The starting design was a nanobody (VHH) modelled against an ABM domain-containing protein from Pseudomonadota.

Target sequence: MIFEIAHIQIKPATHAAFEAAVTQAVPLFQRARGCESMRLERSIENGDAYRLVVGWTTLEDHTVHFRGSDDFQAWRALVGEFFAAPPQVEHMNTVVTGF

Starting nanobody: QVQLVESGGALVQPGGSLRLSCAASGFTSRIHVMRWYRQAPGKEREWVAAILVIGGITTYEDSVKGRFTISRDDARNTVYLQMNSLKPEDTAVYYCAAVTITYTDLTSFSDFEIHWGQGTQVTVSS

Co-folded model of the target and the binder:
């Protein structure tokens, strides 16, 4: 399992609408091939900054199968208006689980 | 010519019900999300409800949950807002919005468009 980390900046005063849109998107991720987990995190230090953290069985489940799907377009349509800047996306392996 | 036309706004008493309609026409790009917004006098436009076209998944602003229901008729390309238990604070111009997207660059934000209707007035007053 690998993790997609999307670093998101949103427009001012859109927090509730953005969080509702991400909630509305949960079924798109639940039905996605190889999607094992999904959560949205909000920065404590910068309240306009978020991270979307998605667990995928393989990198290609995200980068090929999900990104090539109609559900990915639905995701972009749900959340895209709230982005202040393009999200920065990276993929991570867990290499140490401390506990 | 892309159009969203809202209808059904009226004057109603507190506790009453209304059903708003938004008919979409002229769209060549797929509509992915349809939303209702409202703007009360002297306030900023606020989100009310949204429906994701694929799967019909809905979400609501907290103050309308349990009272308002968004639905869509795919055959008529029309979205509805059923408003029950109306309160004076629901008085606003209600706007329909449709979000379209062209599947192009996966990193682009500029390939989505928000289309707005002209609004329909809802007044809740004794």

All structures were predicted and all binding changes were calculated from them, with nothing measured. Residues are numbered sequentially along each chain, not by an antibody scheme.

The nanobody sat on a mostly helical surface. Its CDR1 lay along the target from Asp70 to Phe82, while CDR2 gathered around target Gln24. CDR3 reached from target Gln73 and Arg76 to the loop residues Phe83 and Pro87. The framework also took part, with Tyr37 hydrogen-bonding to target Glu81 and Trp47 resting on target Ala17 and Ala20.

Each trial made one replacement in the parent sequence, meaning the best nanobody so far, and was compared with it.

## Trial 1: I101E

The CDR3 replacement I101E was predicted to be severely damaging. Ile101 had rested against target Gln73 and Arg76, and the glutamate variant could not be placed reliably. A nearby arginine might seem to invite an acid, but the position probably needed nonpolar packing more than an opposite charge.

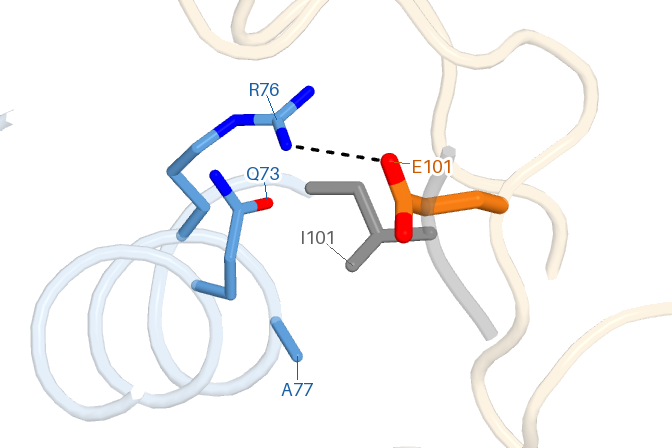
I101E, with the old side chain in gray, the new one in orange, and target Gln73, Arg76 and Ala77 in blue. The close-ups each come from a single predicted structure, whose polar contacts are dashed; the text goes by what most predictions agree on, which may be fewer bonds.

## Trial 2: L106I

L106I, also in CDR3, was predicted to be tolerated, but brought no gain and was not kept. Leu106 had only grazed target Arg67, Phe72 and Arg76, and isoleucine made no lasting contact. Binder Tyr103 lost its packing against target Gln73, as did binder Phe109 against target Pro87, at no evident cost.

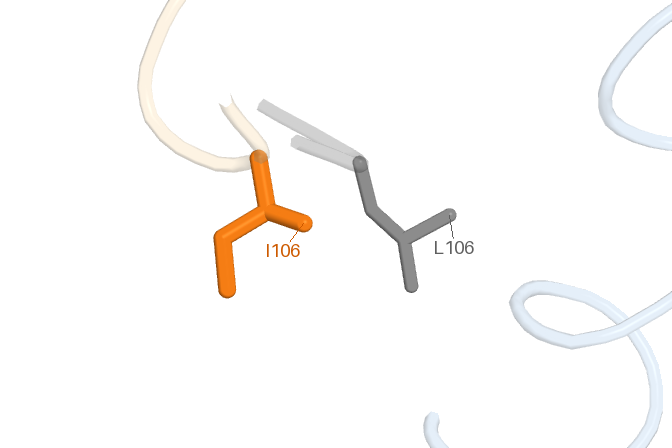
L106I, with the old binder superimposed on the new pose.

## Trial 3: T104P

The calculation favored T104P in CDR3, and it entered the parent sequence. Thr104 had made no consistent contact, whereas the backbone of Pro104 hydrogen-bonded to target Gln73. Proline restricts backbone rotation, so it may have held the loop in a shape suited to that bond.

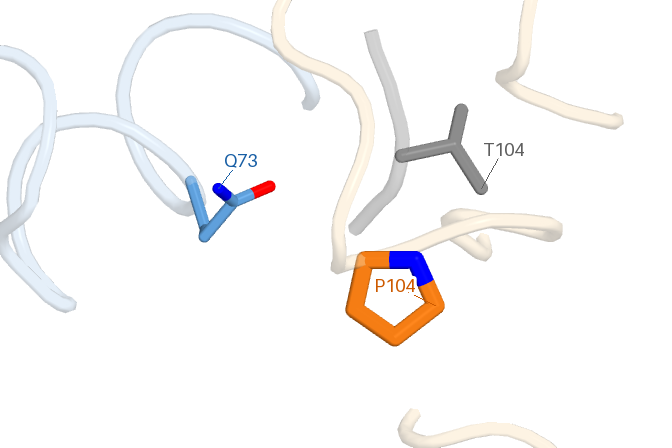
T104P beside target Gln73, with the old binder superimposed on the new pose.

## Trial 4: T59V

In CDR2, T59V was strongly disfavored by the calculation. Thr59 had lain against target Ala20 and Gln24, and with valine the binding arrangement became uncertain. The two side chains are nearly the same size, which suggests that the hydroxyl mattered, although no hydrogen bond from it to the target was identified.

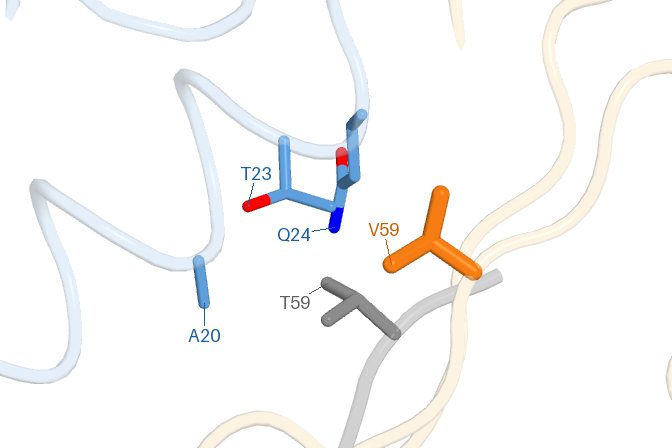
T59V with target Ala20, Thr23 and Gln24.

## Trial 5: L52F

The CDR2 replacement L52F was predicted to be very damaging. Leu52 had nestled among target Gln24, Leu28 and Leu78, but phenylalanine yielded no dependable model of the complex. Both residues are hydrophobic, so the likely difficulty was fitting a larger, rigid ring between the target's helices.

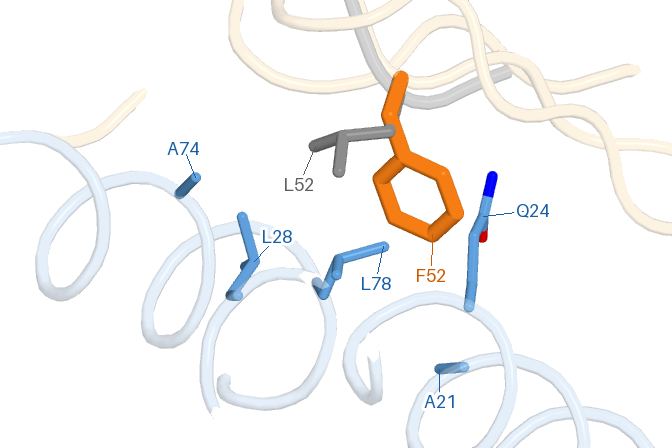
L52F overlaid on the earlier pose, with target Ala21, Gln24, Leu28, Ala74 and Leu78.

## Trial 6: S108D

S108D in CDR3 was predicted to be highly advantageous and joined T104P in the parent sequence. Ser108 had formed a backbone hydrogen bond with target Arg76. Aspartate preserved it and added a salt bridge to the same residue, so a short acidic side chain appeared to complement the positive charge there.

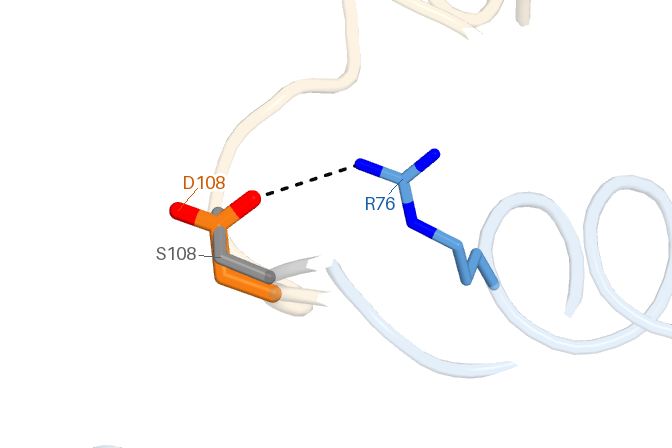
S108D beside target Arg76.

## Trial 7: I101Q

The calculation strongly disfavored I101Q. In the parent sequence, Ile101 now contacted target Arg76 and Ala77, and glutamine left the nanobody without a convincing placement. Since glutamine is neutral, negative charge alone probably did not explain the earlier glutamate result. Both replacements removed a branched hydrocarbon surface.

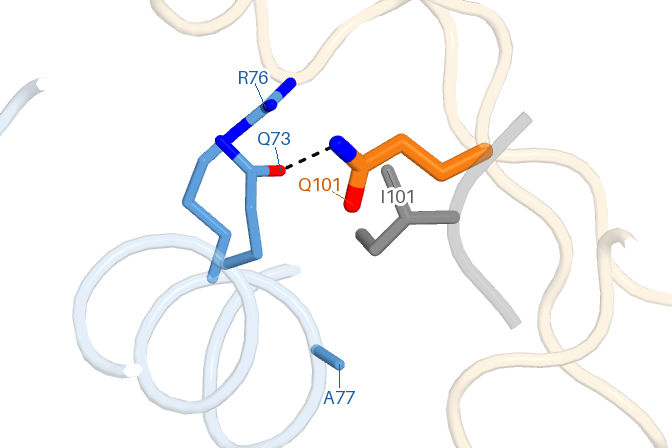
I101Q with target Gln73, Arg76 and Ala77.

## Trial 8: Y103R

Y103R in CDR3 was predicted to be tolerated, leaving the parent sequence as it was. Tyr103 had only brushed target Arg76, while Arg103 hydrogen-bonded to it through the backbone. Such a bond requires no particular side chain, which may explain why so large a chemical change mattered so little.

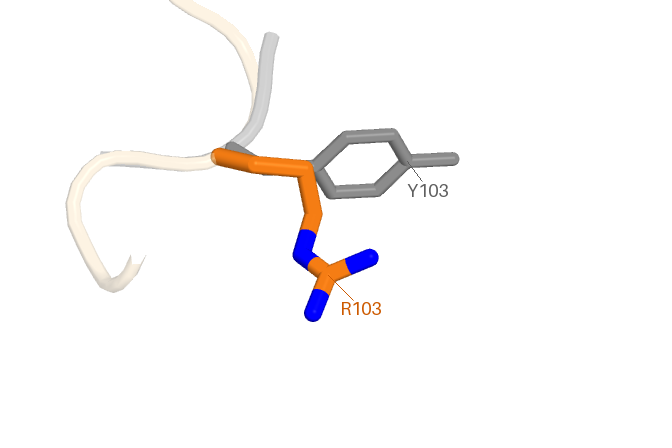
The old and new side chains of Y103R.

## Trial 9: D108Y

D108Y was heavily disfavored by the calculation, so aspartate stayed. Asp108 had held target Arg76 through both a backbone hydrogen bond and a salt bridge, and the tyrosine variant had no trustworthy pose. Uncharged serine had been accommodated here, so the ring's bulk may have compounded the loss of charge.

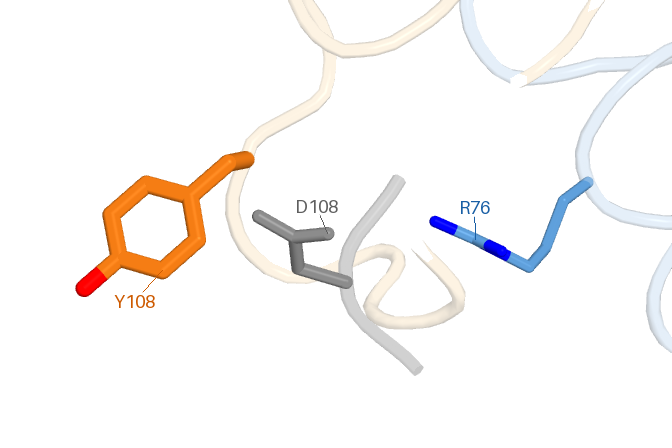
D108Y overlaid on the earlier pose, beside target Arg76.

## Trial 10: T107D

The calculation was indifferent to T107D in CDR3, which was not carried forward. Like threonine, Asp107 lay against target Phe72, and it added a salt bridge to target Arg67. However, binder Asp108 lost its bridge to target Arg76, so the gain and the loss may have cancelled.

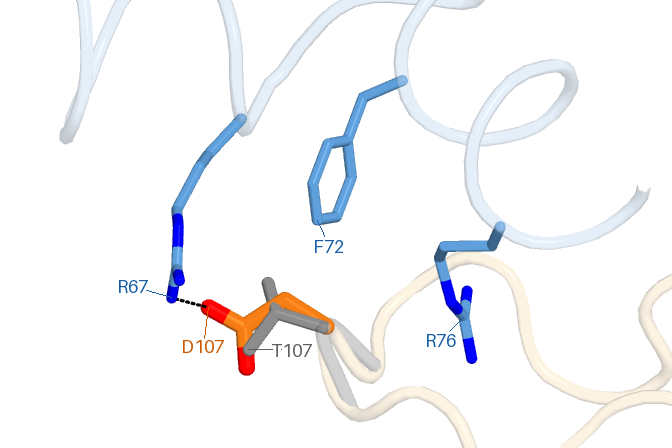
T107D with target Arg67, Phe72 and Arg76.

## Trial 11: I101T

I101T was predicted to be highly damaging. Threonine retained contact with target Ala77 and hydrogen-bonded to Gln73, but gave up isoleucine's packing against Arg76.

The effects spread along CDR3. Binder Leu106 gained contact with target Arg67 but lost a backbone hydrogen bond to Arg76, while binder Pro104 and Thr107 stopped packing against target Gln73 and Phe72, respectively. Isoleucine thus seemed to help seat the wider loop.

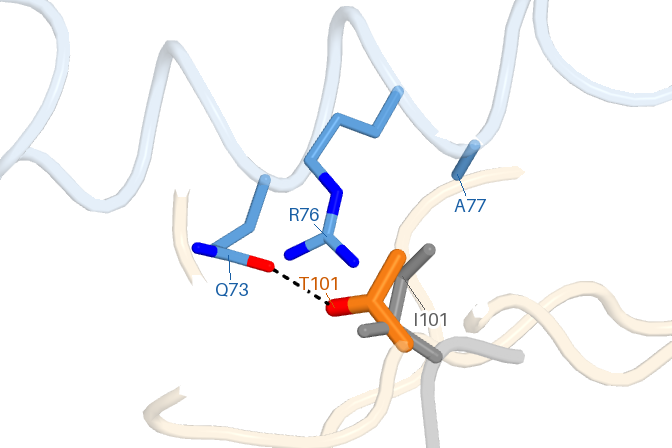
I101T with target Gln73, Arg76 and Ala77.

## Trial 12: L106S

Predicted to be advantageous, L106S was added to the parent sequence alongside T104P and S108D. Serine kept the backbone hydrogen bond that leucine had made to target Arg76, while binder Asp108 lost its salt bridge to that residue. These contacts did not explain the gain. A small polar side chain may simply have suited a lightly packed position better than leucine or isoleucine.

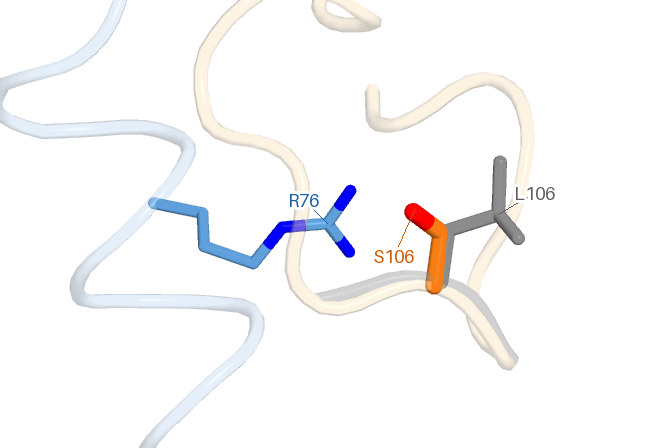
L106S beside target Arg76.

## Trial 13: F112R

The calculation strongly disfavored F112R in CDR3. Arginine still covered target Gly80 and Glu81, as phenylalanine had, but brought its positive charge close to target Lys11. That repulsion, perhaps with the loss of the aromatic ring, probably outweighed any attraction to the glutamate.

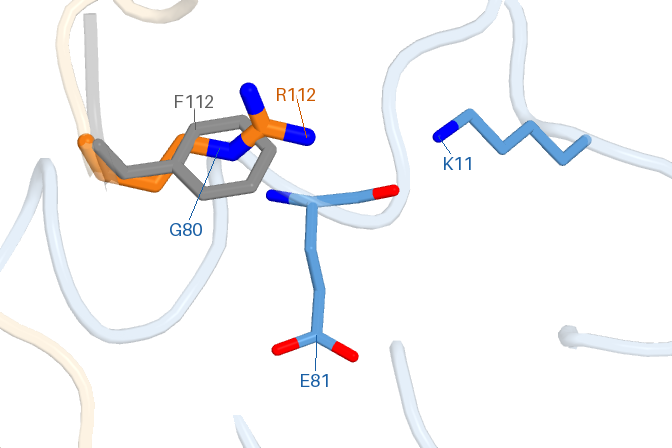
F112R with target Lys11, Gly80 and Glu81.

## Trial 14: F109L

F109L in CDR3 was predicted to be damaging. Phe109 had been surrounded by target Phe72, Trp75, Arg76, Val79, Gly80, Phe83 and Pro87. Leucine no longer reached Trp75, Val79 or Gly80, suggesting that it underfilled this largely hydrophobic pocket. New packing of binder Ile101 against target Gln73 and a backbone hydrogen bond from binder Asp111 to target Arg76 did not compensate.

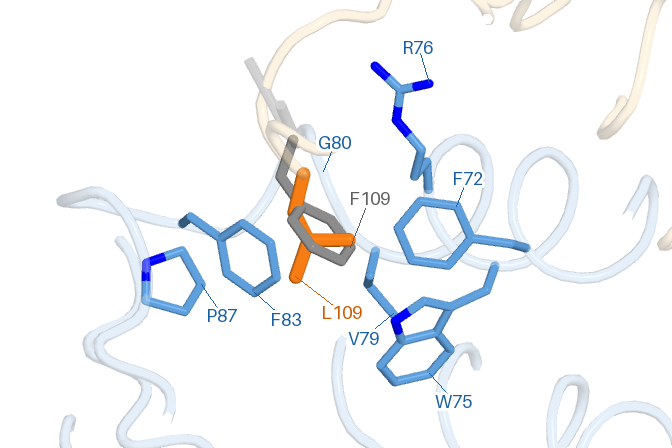
F109L among target Phe72, Trp75, Arg76, Val79, Gly80, Phe83 and Pro87.

## Trial 15: I114P

Near the end of CDR3, I114P was disfavored by the calculation. Ile114 had leaned on target Glu81, whereas proline had no stable contact. Unlike at position 104, proline here removed an existing interaction, and it may also have strained the backbone.

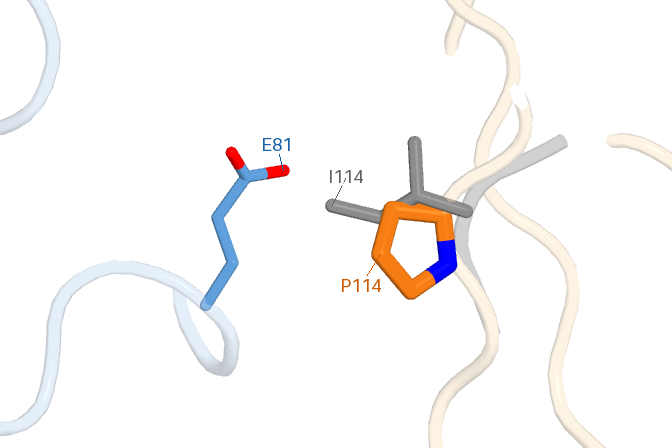
I114P beside target Glu81.

## Trial 16: R35A

The CDR1 replacement R35A was predicted to be severely damaging. Arg35 had formed a salt bridge with target Glu81, hydrogen-bonded to the backbone of Leu78 and pressed against Phe82. Alanine has neither the reach nor the charge for these roles, which probably explains why no reliable complex emerged.

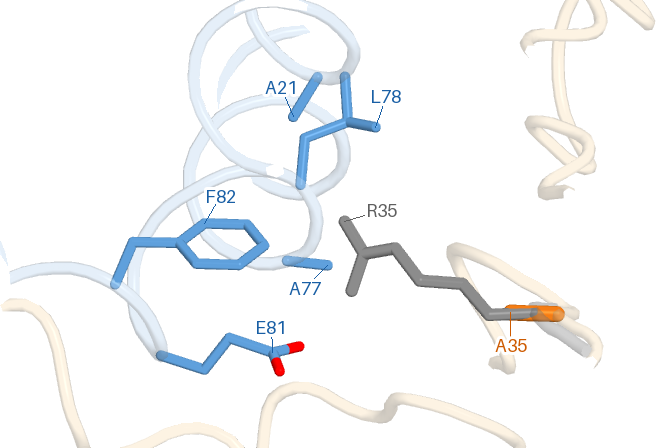
R35A overlaid on the earlier pose, with target Ala21, Ala77, Leu78, Glu81 and Phe82.

## Trial 17: I101F

I101F was strongly disfavored by the calculation. Phenylalanine touched target Arg76 and Ala77 just as isoleucine had, and binder Ser106 gained a backbone hydrogen bond to target Gln73. Yet binder His32 lost contact with target Ala74, and binder Thr59 with target Ala20. The larger ring may have shifted the whole nanobody. Taken with the polar replacements, this suggested that position 101 depended on shape as well as hydrophobicity.

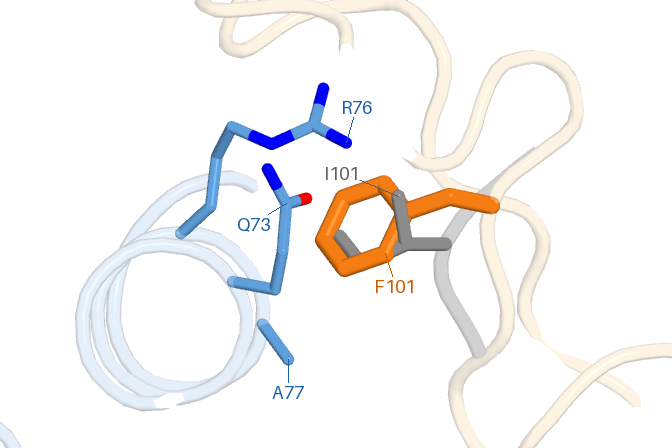
I101F with target Gln73, Arg76 and Ala77.

## The best design and what the target prefers

The best design carried T104P, L106S and S108D, all in CDR3. The calculation strongly favored it over the start, and its interface was predicted with confidence.

Final nanobody: QVQLVESGGALVQPGGSLRLSCAASGFTSRIHVMRWYRQAPGKEREWVAAILVIGGITTYEDSVKGRFTISRDDARNTVYLQMNSLKPEDTAVYYCAAVTITYPDSTDFSDFEIHWGQGTQVTVSS

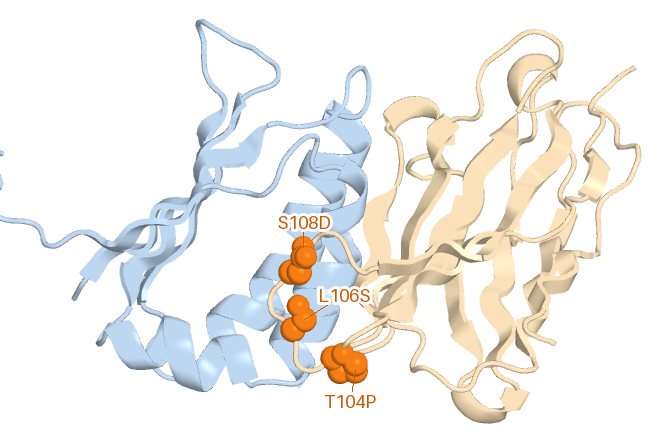
The final complex, with the target in pale blue, the binder in pale orange, and the side chains from T104P, L106S and S108D as orange spheres.

The predictions favored a binder that surrounds target Arg76. In the final model, binder Tyr103, Ser106 and Asp108 made backbone hydrogen bonds to it, and Asp111 supplied a salt bridge. The preferred loop had proline at 104, a small polar residue at 106 and aspartate at 108. Asp108's own salt bridge was absent from the final model, so that pairing may not be the whole reason for its benefit. Positions 103 and 107 tolerated the charged residues tried.

Elsewhere on the binder, the predictions favored a long, positive Arg35 facing target Glu81, a branched nonpolar Ile101 over target Arg76 and Ala77, and aromatic rings at 109 in the hydrophobic pocket and 112 over target Gly80. They also favored keeping Leu52 and the hydroxyl-bearing Thr59 beside target Gln24, and Ile114 against target Glu81. They argued against large rings at 52, 101 or 108, polar residues at 101, smaller side chains at 35 or 109, valine at 59, proline at 114, and positive charge near target Lys11.